Mutational analysis of a minibinder against a Maf-like protein

The target was a Maf-like protein from leotiomyceta, possibly a single domain of it.

Target sequence: MVIAADTVVVTTSGRILEKPRSEAEHLAMLRMLRDQVTHKVYTAVCVLVPRDDARSPGYNMESSVEETKVVFDETASDEFISAYVKTREAVGMAGGYGIQGMGGLLVERIDGAYDNVVGLPLRATLALMEKTLFMQGSDDEEDEEEE

Starting binder sequence: MKVTVKKEHKEEKGRSFNVFTLDIEKDKGKKFTLVVVFFRNSSDKKDEFLASQAALLFLLLLARR

Modelled complex:
Amino acid sequence: MVIAADTVVVTTSGRILEKPRSEAEHLAMLRMLRDQVTHKVYTAVCVLVPRDDARSPGYNMESSVEETKVVFDETASDEFISAYVKTREAVGMAGGYGIQGMGGLLVERIDGAYDNVVGLPLRATLALMEKTLFMQGSDDEEDEEEE
Amino acid sequence: MKVTVKKEHKEEKGRSFNVFTLDIEKDKGKKFTLVVVFFRNSSDKKDEFLASQAALLFLLLLARR
């Protein structure tokens, strides 16, 4: 079984946010997200299982795109945002924050799955796994055995 | 039950991503392999956590059946 995930942070204008390349870029990115108040986090998940038959393609594949709306704390001060950036917790993160850590203080609320914002929508991924393994009955059983 | 984890960092065509290979051996000698790939990853530590969650999801699915 192969599981692939891709998570993106998208602004209200439809801009996809990459990893900030400097502290100045990081500060500007978080100030922008605060000032816009809301943004979207999308995770595309693909699950692929090889087939044991002669059918084409030689695999079963299921995918979904999960969306979560994130509401930032619009009252967060520039000093608070600067302090968060200086922790270096979010270095290498698209959107410049991590909801699991201290970056959760930047988030007022979410509409959607929390784990989607983290980077792996658990319920959606489980459903994709089930479909890829069992959607054609006995043809999918050779890659798995029940206890 | 045995679980073996192999981690690989890959760079292809200007993209950087982590690949996790998890080999799961259950009782009765049944074997499963999960390959978990994160594109636009955040950090190696976060990707490791998410890969372990993918493995737990798979084990929970097997237990639910």
């Amino acid at each position: 079984m192969v599981i692939a995930a891709d998570t993106v942070v998208v602004t209200t204008s439809g801009r996809i946010l990459e990893k900030p390349r400097s502290e100045a870029e990081h500060l500007a990115m978080l100030r922008m997200l605060r000032d816009q108040v809301t943004h979207k986090v999308y995770t595309a998940v693909c699950v692929l299982v090889p087939r044991d038959d002669a059918r084409s393609p030689g695999y079963n594949m299921e995918s979904s795109v999960e969306e979560t709306k994130v509401v930032f704390d619009e009252t967060a001060s520039d000093e608070f945002i600067s302090a968060y950036v200086k922790t270096r917790e979010a270095v290498g993160m698209a959107g410049g924050y991590g909801i699991q850590g201290m970056g959760g203080l930047l988030v007022e609320r979410i509409d959607g799955a929390y784990d989607n914002v983290v980077g792996l929508p658990l319920r959606a991924t489980l459903a994709l796994m089930e479909k890829t393994l069992f959607m054609q009955g006995s043809d999918d059983e050779e890659d798995e055995e029940e206890e | 039950m045995k679980v073996t984890v192999k981690k690989e960092h890959k760079e292809e065509k200007g993209r950087s991503f982590n690949v996790f290979t998890l080999d799961i051996e259950k009782d009765k000698g049944k074997k499963f392999t999960l390959v978990v790939v994160f594109f636009r990853n955040s950090s190696d530590k976060k990707d490791e956590f998410l890969a372990s969650q993918a493995a737990l999801l798979f084990l929970l699915l097997l237990a639910r059946r």

All structures and effects on binding described here were predicted by computation, and none was measured.

1. The first variant carried F39P, S42D, L50W and F58M. Binder loop residue Phe39 had touched target Asp6 and formed a backbone hydrogen bond with Ala5, while Ser42 had grazed target Lys19, Gly92 and Met93. In the binder helix, Leu50 had met target Gly119, and Phe58 had met Met1, Met129 and Leu133. Predicted binding was impaired. Trp50 reached more of the target and Met58 kept its partners, but Pro39 lost the hydrogen bond and binder Arg40 lost target Asp6 and Val8. Proline, lacking an amide hydrogen, probably disrupted the backbone pairing.

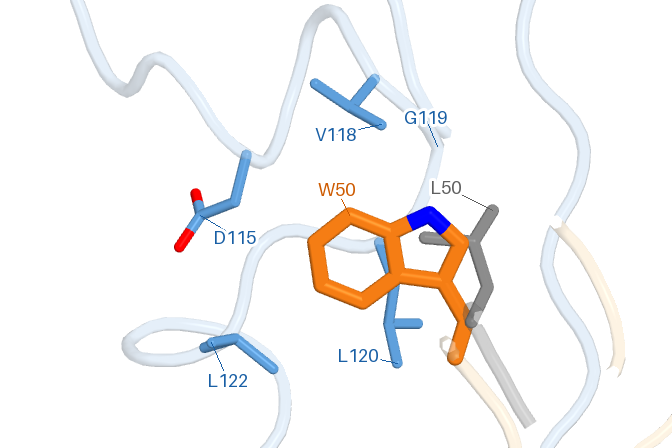
L50W beside target Asp115, Val118, Gly119, Leu120 and Leu122, with the old side chain gray, the new one orange and target residues blue. These views use one predicted model apiece and draw its polar contacts as dashes; the text goes by what most predictions agree on, which may be fewer bonds.

2. V37E, F39G, N41R and L62Q were combined. Binder Val37 had paired with the target strand at Ile3 and Ala5 and touched Ala4, next to the Phe39 contacts. Asn41 had hydrogen-bonded through its backbone to target Lys19, and Leu62 had no lasting partner. The modelled association was disfavored relative to the running best, still the starting design. Glu37 preserved the pairing, but Gly39 gave up target Asp6 and Arg41 lost the Lys19 bond, suggesting a less firmly anchored loop.

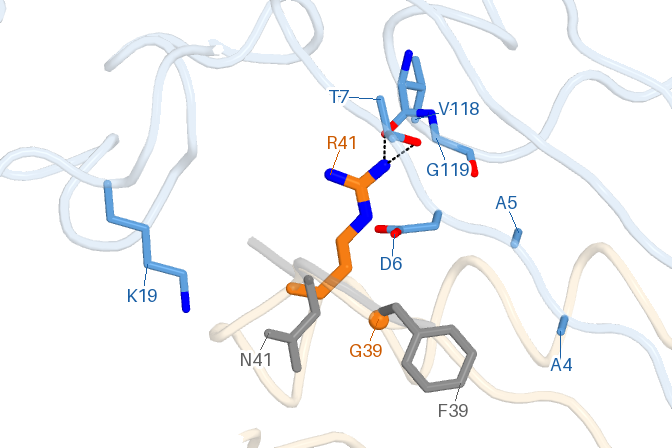
N41R and F39G near target Ala5, Asp6, Thr7 and Lys19.

3. The mutations were L34F, F39Q, L57F and R65W. Binder Leu34 had brushed target Met1 and Ile3, Phe39 had met Ala5 and Asp6, Leu57 had rested against Leu122, Thr125 and Met129, and Arg65 had touched Phe134. The predicted hold on the target loosened greatly. The binder could not be placed reliably, so no contacts were available to explain the loss.

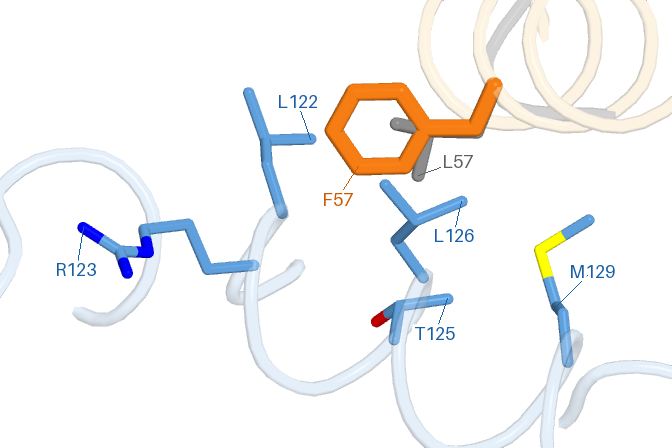
L57F with target Leu122, Thr125, Leu126 and Met129.

4. F32Y and V36I altered a binder strand, and K46F the helix. Phe32 had no regular partner, Val36 had grazed target Ile3, and Lys46 had lain against target Val118 and hydrogen-bonded to its backbone. The variant was predicted to bind more weakly than the running best. Ile36 engaged target Ile3, and Phe46 met Gln100 and Val118. A phenyl ring cannot replace lysine's hydrogen bond, which may have outweighed the added packing.

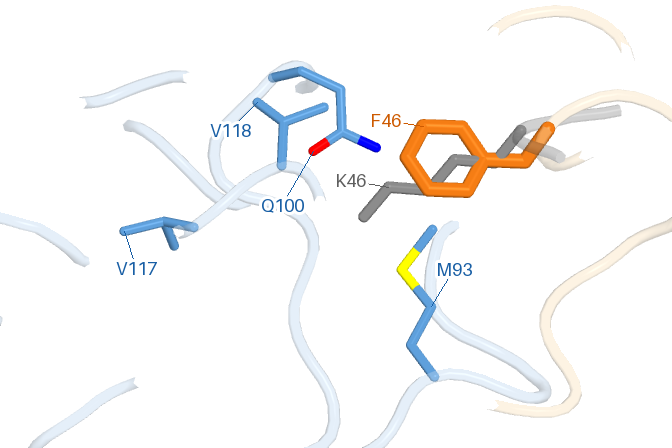
K46F near target Met93, Gln100 and Val118.

5. This variant combined F39Y, Q53Y and L57E. Binder Phe39 had met target Ala5 and Asp6, Gln53 had skimmed Leu120 and Leu122, and Leu57 had covered Leu122, Thr125 and Met129. Computed binding was impaired. Tyr39 retained its contacts and Tyr53 engaged target Leu122. Glu57 lay among target Leu122, Leu126 and Met129, where removing water from an unpaired charge was probably costly.

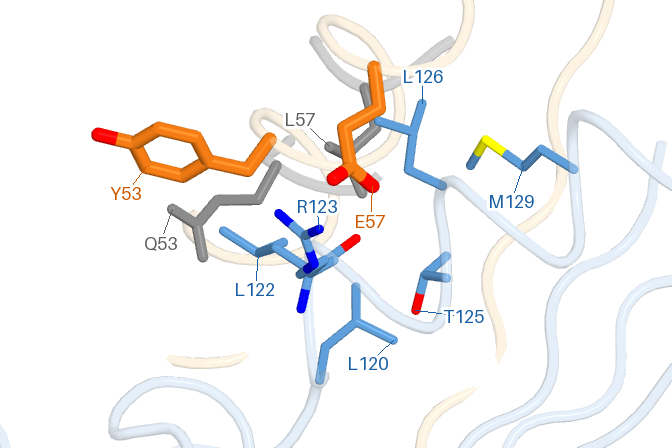
L57E and Q53Y near target Leu122, Thr125, Leu126 and Met129.

6. F32Y, V35I and R65Q were introduced. Binder Phe32 had been uninvolved, Val35 had paired with target Met1 and Ile3 and touched Val2, and Arg65 had met Phe134. The predicted association was about on par with the running best, which was retained. Ile35 made the same contacts, as suited another β-branched residue. Gln65 and binder Leu61 both lost target Phe134, although Leu61 gained Leu133.

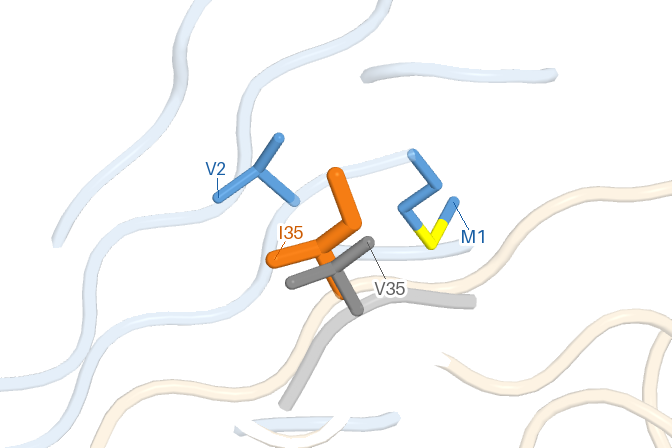
V35I beside target Met1 and Val2.

7. The mutations were K30L, V36L and F58H. Binder Lys30 had no persistent contact, Val36 had brushed target Ile3, and Phe58 had bridged Met1, Met129 and Leu133. The modelled hold loosened. Leu36 engaged target Ile3, but His58 no longer reached Leu133. Its smaller, more polar ring was plausibly a poorer match for this nonpolar patch.

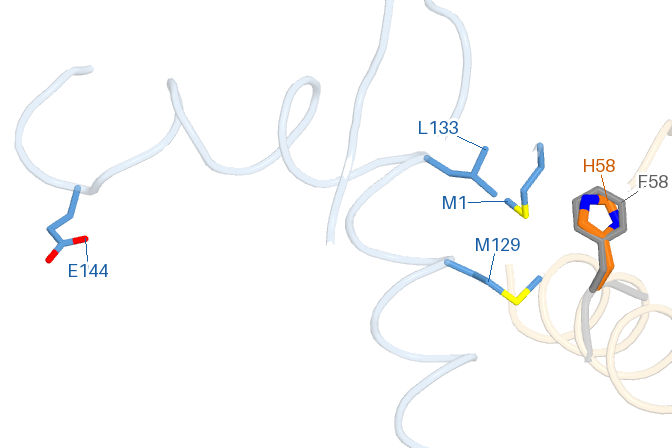
F58H near target Met1, Met129 and Leu133.

8. L34M, V37I, L50I and R65K were tested together. Binder Leu34 had grazed target Met1 and Ile3, Val37 had joined the strand pairing, Leu50 had touched Gly119, and Arg65 had touched Phe134. The variant was expected to bind more weakly than the running best. Met34 engaged target Ile3, Ile50 exchanged Gly119 for Val118 and Leu120, and the other two kept their partners. These contacts gave no clear explanation.

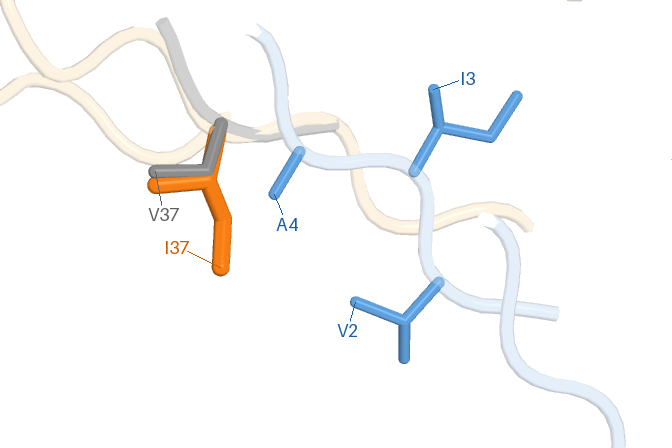
V37I beside target Val2, Ile3 and Ala4.

9. V37E, F39W and N41A changed the binder strand and the following loop. Val37 had contacted target Ile3, Ala4 and Ala5, Phe39 had met Ala5 and Asp6, and Asn41 had bonded to Lys19. Predicted binding was improved, and this variant became the running best. All three positions kept their backbone hydrogen bonds, and Trp39 additionally reached target Ala4. Binder Arg15 gained a salt bridge to target Asp6, and Leu50 added target Val118 and Leu120. The larger indole may have filled the site better, although its contribution was not isolated.

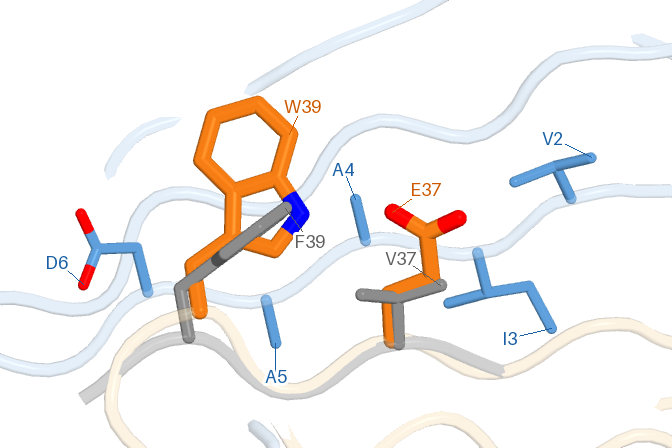
V37E and F39W along target Ile3, Ala4, Ala5 and Asp6.

10. A41D, L62Q and R65M were added to the new running best. Binder Ala41 had held the backbone bond to target Lys19, Leu62 had no regular partner, and Arg65 had only skimmed Phe134. The computed association was strongly disfavored. Asp41 added a salt bridge to target Lys19 and Met65 touched Leu133, while binder Leu50 lost target Leu120 and Phe58 lost Met1. The new ion pair did not compensate, and the contacts did not account for so large a decline.

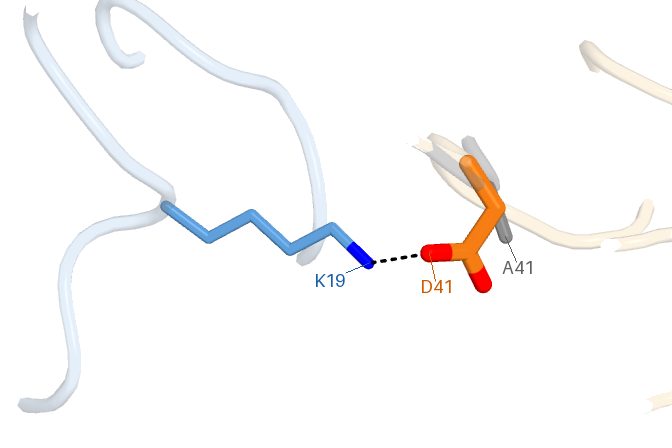
A41D beside target Lys19.

11. The mutations were L22Y, S43N, F49Y and L57M. Binder Leu22 and Ser43 had made no lasting contacts, Phe49 had brushed target Gln100, and Leu57 had covered Leu122, Thr125 and Met129. The predicted hold tightened, and all four mutations were carried forward. Met57 added target Leu126 and Asn43 reached Met93, whereas Tyr22 and Tyr49 gained no partners and binder Phe38 eased away from target Ala5. Flexible, nonpolar methionine may have fitted the target helix more closely, though the gain belonged to the set.

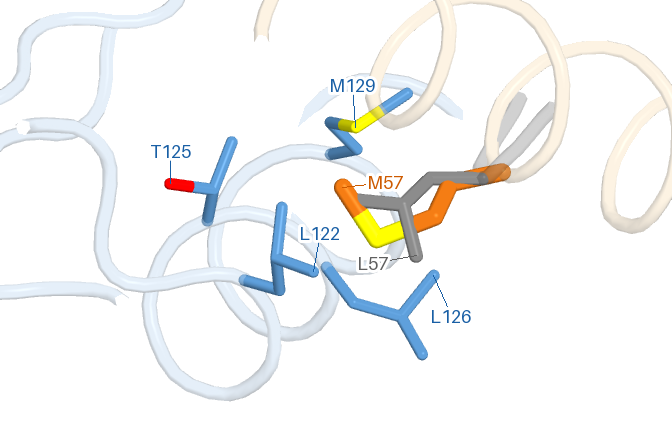
L57M against target Leu122, Thr125, Leu126 and Met129.

12. E37M, R40A, M57F and R64A were combined. Binder Glu37 had paired with the target strand, and Met57 had lain along the target helix. Arg40 had touched target Val8 and formed salt bridges with Asp6 and Glu18, and Arg64 had formed one with Glu130. The variant was predicted to bind far more weakly than the running best. Met37 kept the pairing, but these salt bridges vanished, Phe57 lost target Thr125, and binder Ala41 lost its bond to target Lys19. Removing the positive charges opposite acidic residues probably contributed.

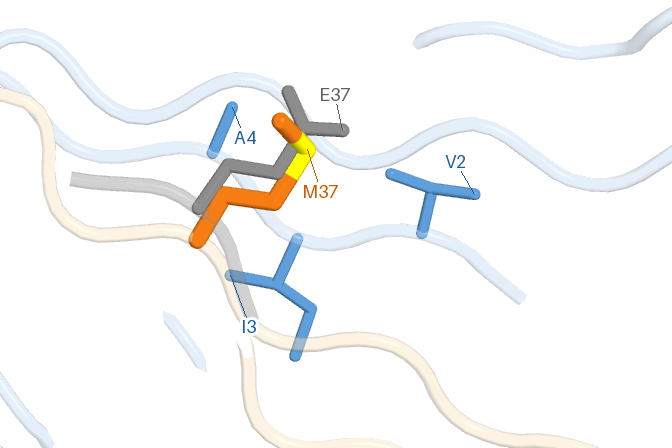
E37M beside target Val2, Ile3 and Ala4.

13. This variant carried F38H, R40E, Q53E and R65Q. Binder Phe38 had grazed target Ala5, Gly119 and Leu120, Arg40 had bridged Asp6 and Glu18, Gln53 had met Leu122, and Arg65 had met Phe134. Modelled binding was severely impaired. His38 remained peripheral and Glu53 kept its partner, but Gln65 lost target Phe134 and binder Trp39 lost target Ala4. Glu40 stayed beside target Asp6, probably replacing attraction with repulsion.

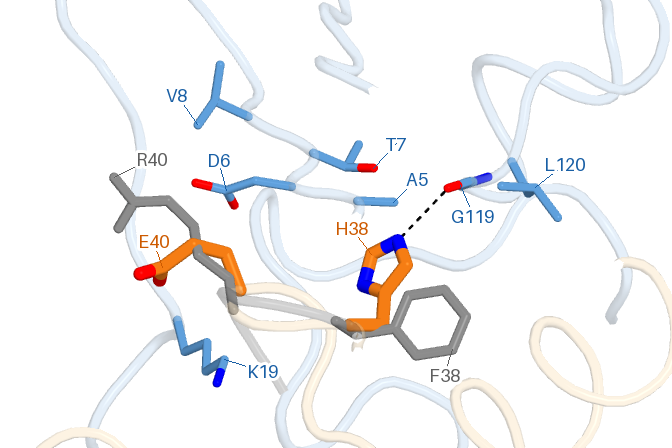
R40E and F38H near target Ala5, Asp6, Val8 and Gly119.

14. T33H, Q53F and F58Y were introduced. Binder Thr33 had formed a backbone hydrogen bond with target Met1, Gln53 had touched Leu122, and Phe58 had met Met1, Met129 and Leu133. The predicted association was roughly on par with the running best, which stayed in place. All three kept their partners. The bond at position 33 needed only the main chain, and Tyr58 evidently offered much the same ring surface as phenylalanine.

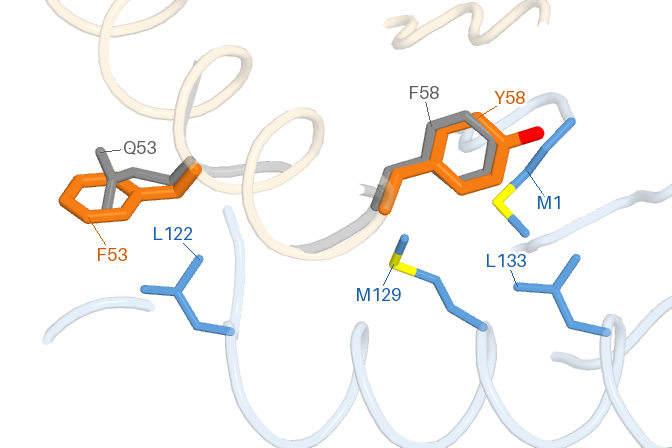
F58Y and Q53F near target Met1, Leu122, Met129 and Leu133.

15. The mutations were R40F, S42Y, M57Y and R64H. Binder Arg40 and Arg64 had supplied salt bridges, Ser42 had brushed target Gly92 and Met93, and Met57 had lain along the target helix. The computed hold loosened sharply. Phe40 shifted to target Thr7 and Ala94, Tyr42 and His64 found no stable partners, and Tyr57 lost target Leu122 and Thr125. Binder Ala41 also lost its bond to target Lys19. Lost charge pairing and a poorly fitting ring at position 57 were both plausible causes.

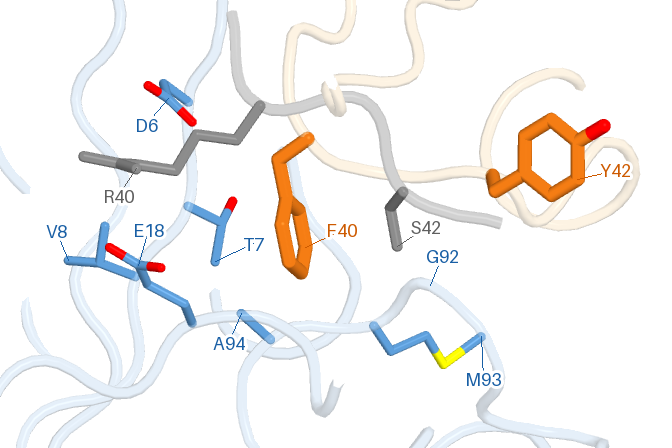
R40F and S42Y near target Asp6, Thr7, Glu18, Met93 and Ala94.

16. T33S, R40Q, L50V and R64K were tested together. Binder Thr33 had bonded to target Met1, Arg40 had bridged Asp6 and Glu18, Leu50 had spanned Val118 to Leu120, and Arg64 had bridged Glu130. The variant was predicted to bind more weakly than the running best. Ser33 and Lys64 preserved their interactions, but neutral Gln40 made only glancing contacts and the shorter Val50 retained only target Leu120. Either loss could have been responsible.

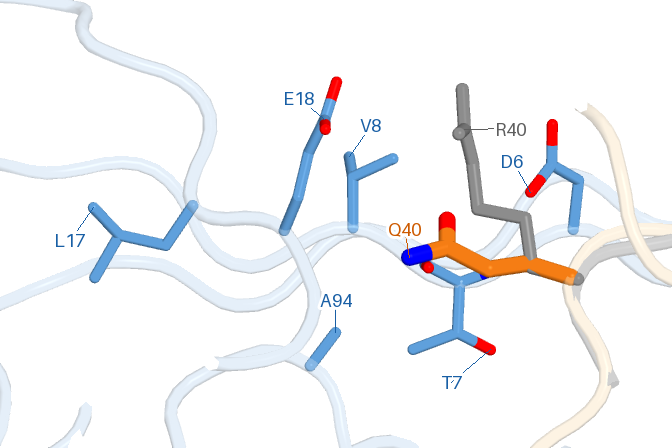
R40Q near target Asp6, Thr7, Val8 and Glu18.

17. V35I, F38K and R64Q were combined. Binder Val35 had paired with the target strand, Phe38 had skimmed Ala5, Gly119 and Leu120, and Arg64 had bridged Glu130. Predicted binding was impaired. Ile35 kept its contacts, and Lys38 touched target Gly119 and hydrogen-bonded to Thr7. However, Gln64 lost the salt bridge and binder Gln53 lost target Leu122, which together may have outweighed the new bond.

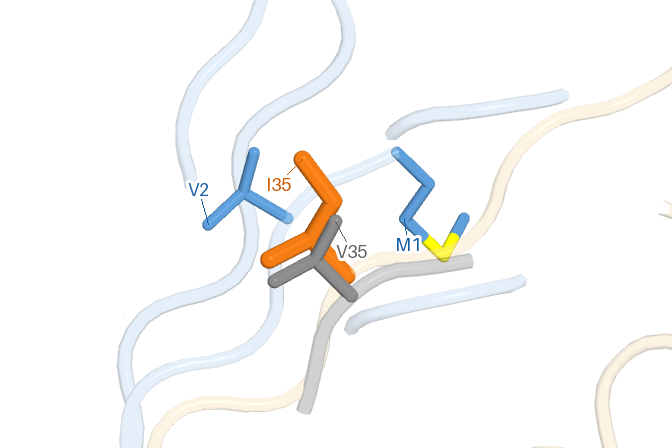
V35I next to target Met1 and Val2.

The best design overall was variant 11, which differed from the start by L22Y, V37E, F39W, N41A, S43N, F49Y and L57M and was predicted to bind far better.

Final binder sequence: MKVTVKKEHKEEKGRSFNVFTYDIEKDKGKKFTLVVEFWRASNDKKDEYLASQAALMFLLLLARR

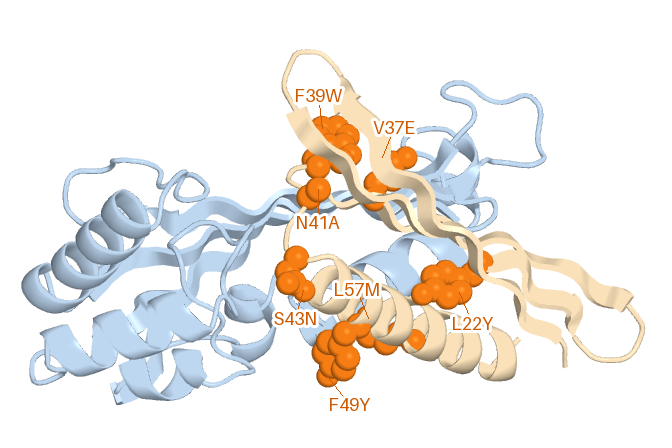
The final complex, with the target pale blue, the binder pale orange and side chains that differ from the start shown as orange spheres.

Because mutations were always made in groups, preferences at single positions remained inferences. The predictions favored a binder strand paired through its backbone at positions 33, 35, 37 and 39 with target Met1, Ile3 and Ala5. Side chains could vary along this strand, with tryptophan at 39 and alanine at 41 in the best loop. They also favored positive charge opposite the target's acidic residues: binder Arg15 at Asp6, Arg40 at Asp6 and Glu18, and Arg64 at Glu130. Binder Lys46 supplied a hydrogen bond to the backbone of target Val118.

Against the largely nonpolar target surface from Val118 to Phe134, the predictions favored binder leucine at 50, methionine at 57 and phenylalanine or tyrosine at 58, alongside the unvaried Leu61. They argued against proline or glycine at 39, replacing Arg40, removing the charge at 46 or 64, acidic or aromatic residues at 57, and histidine at 58.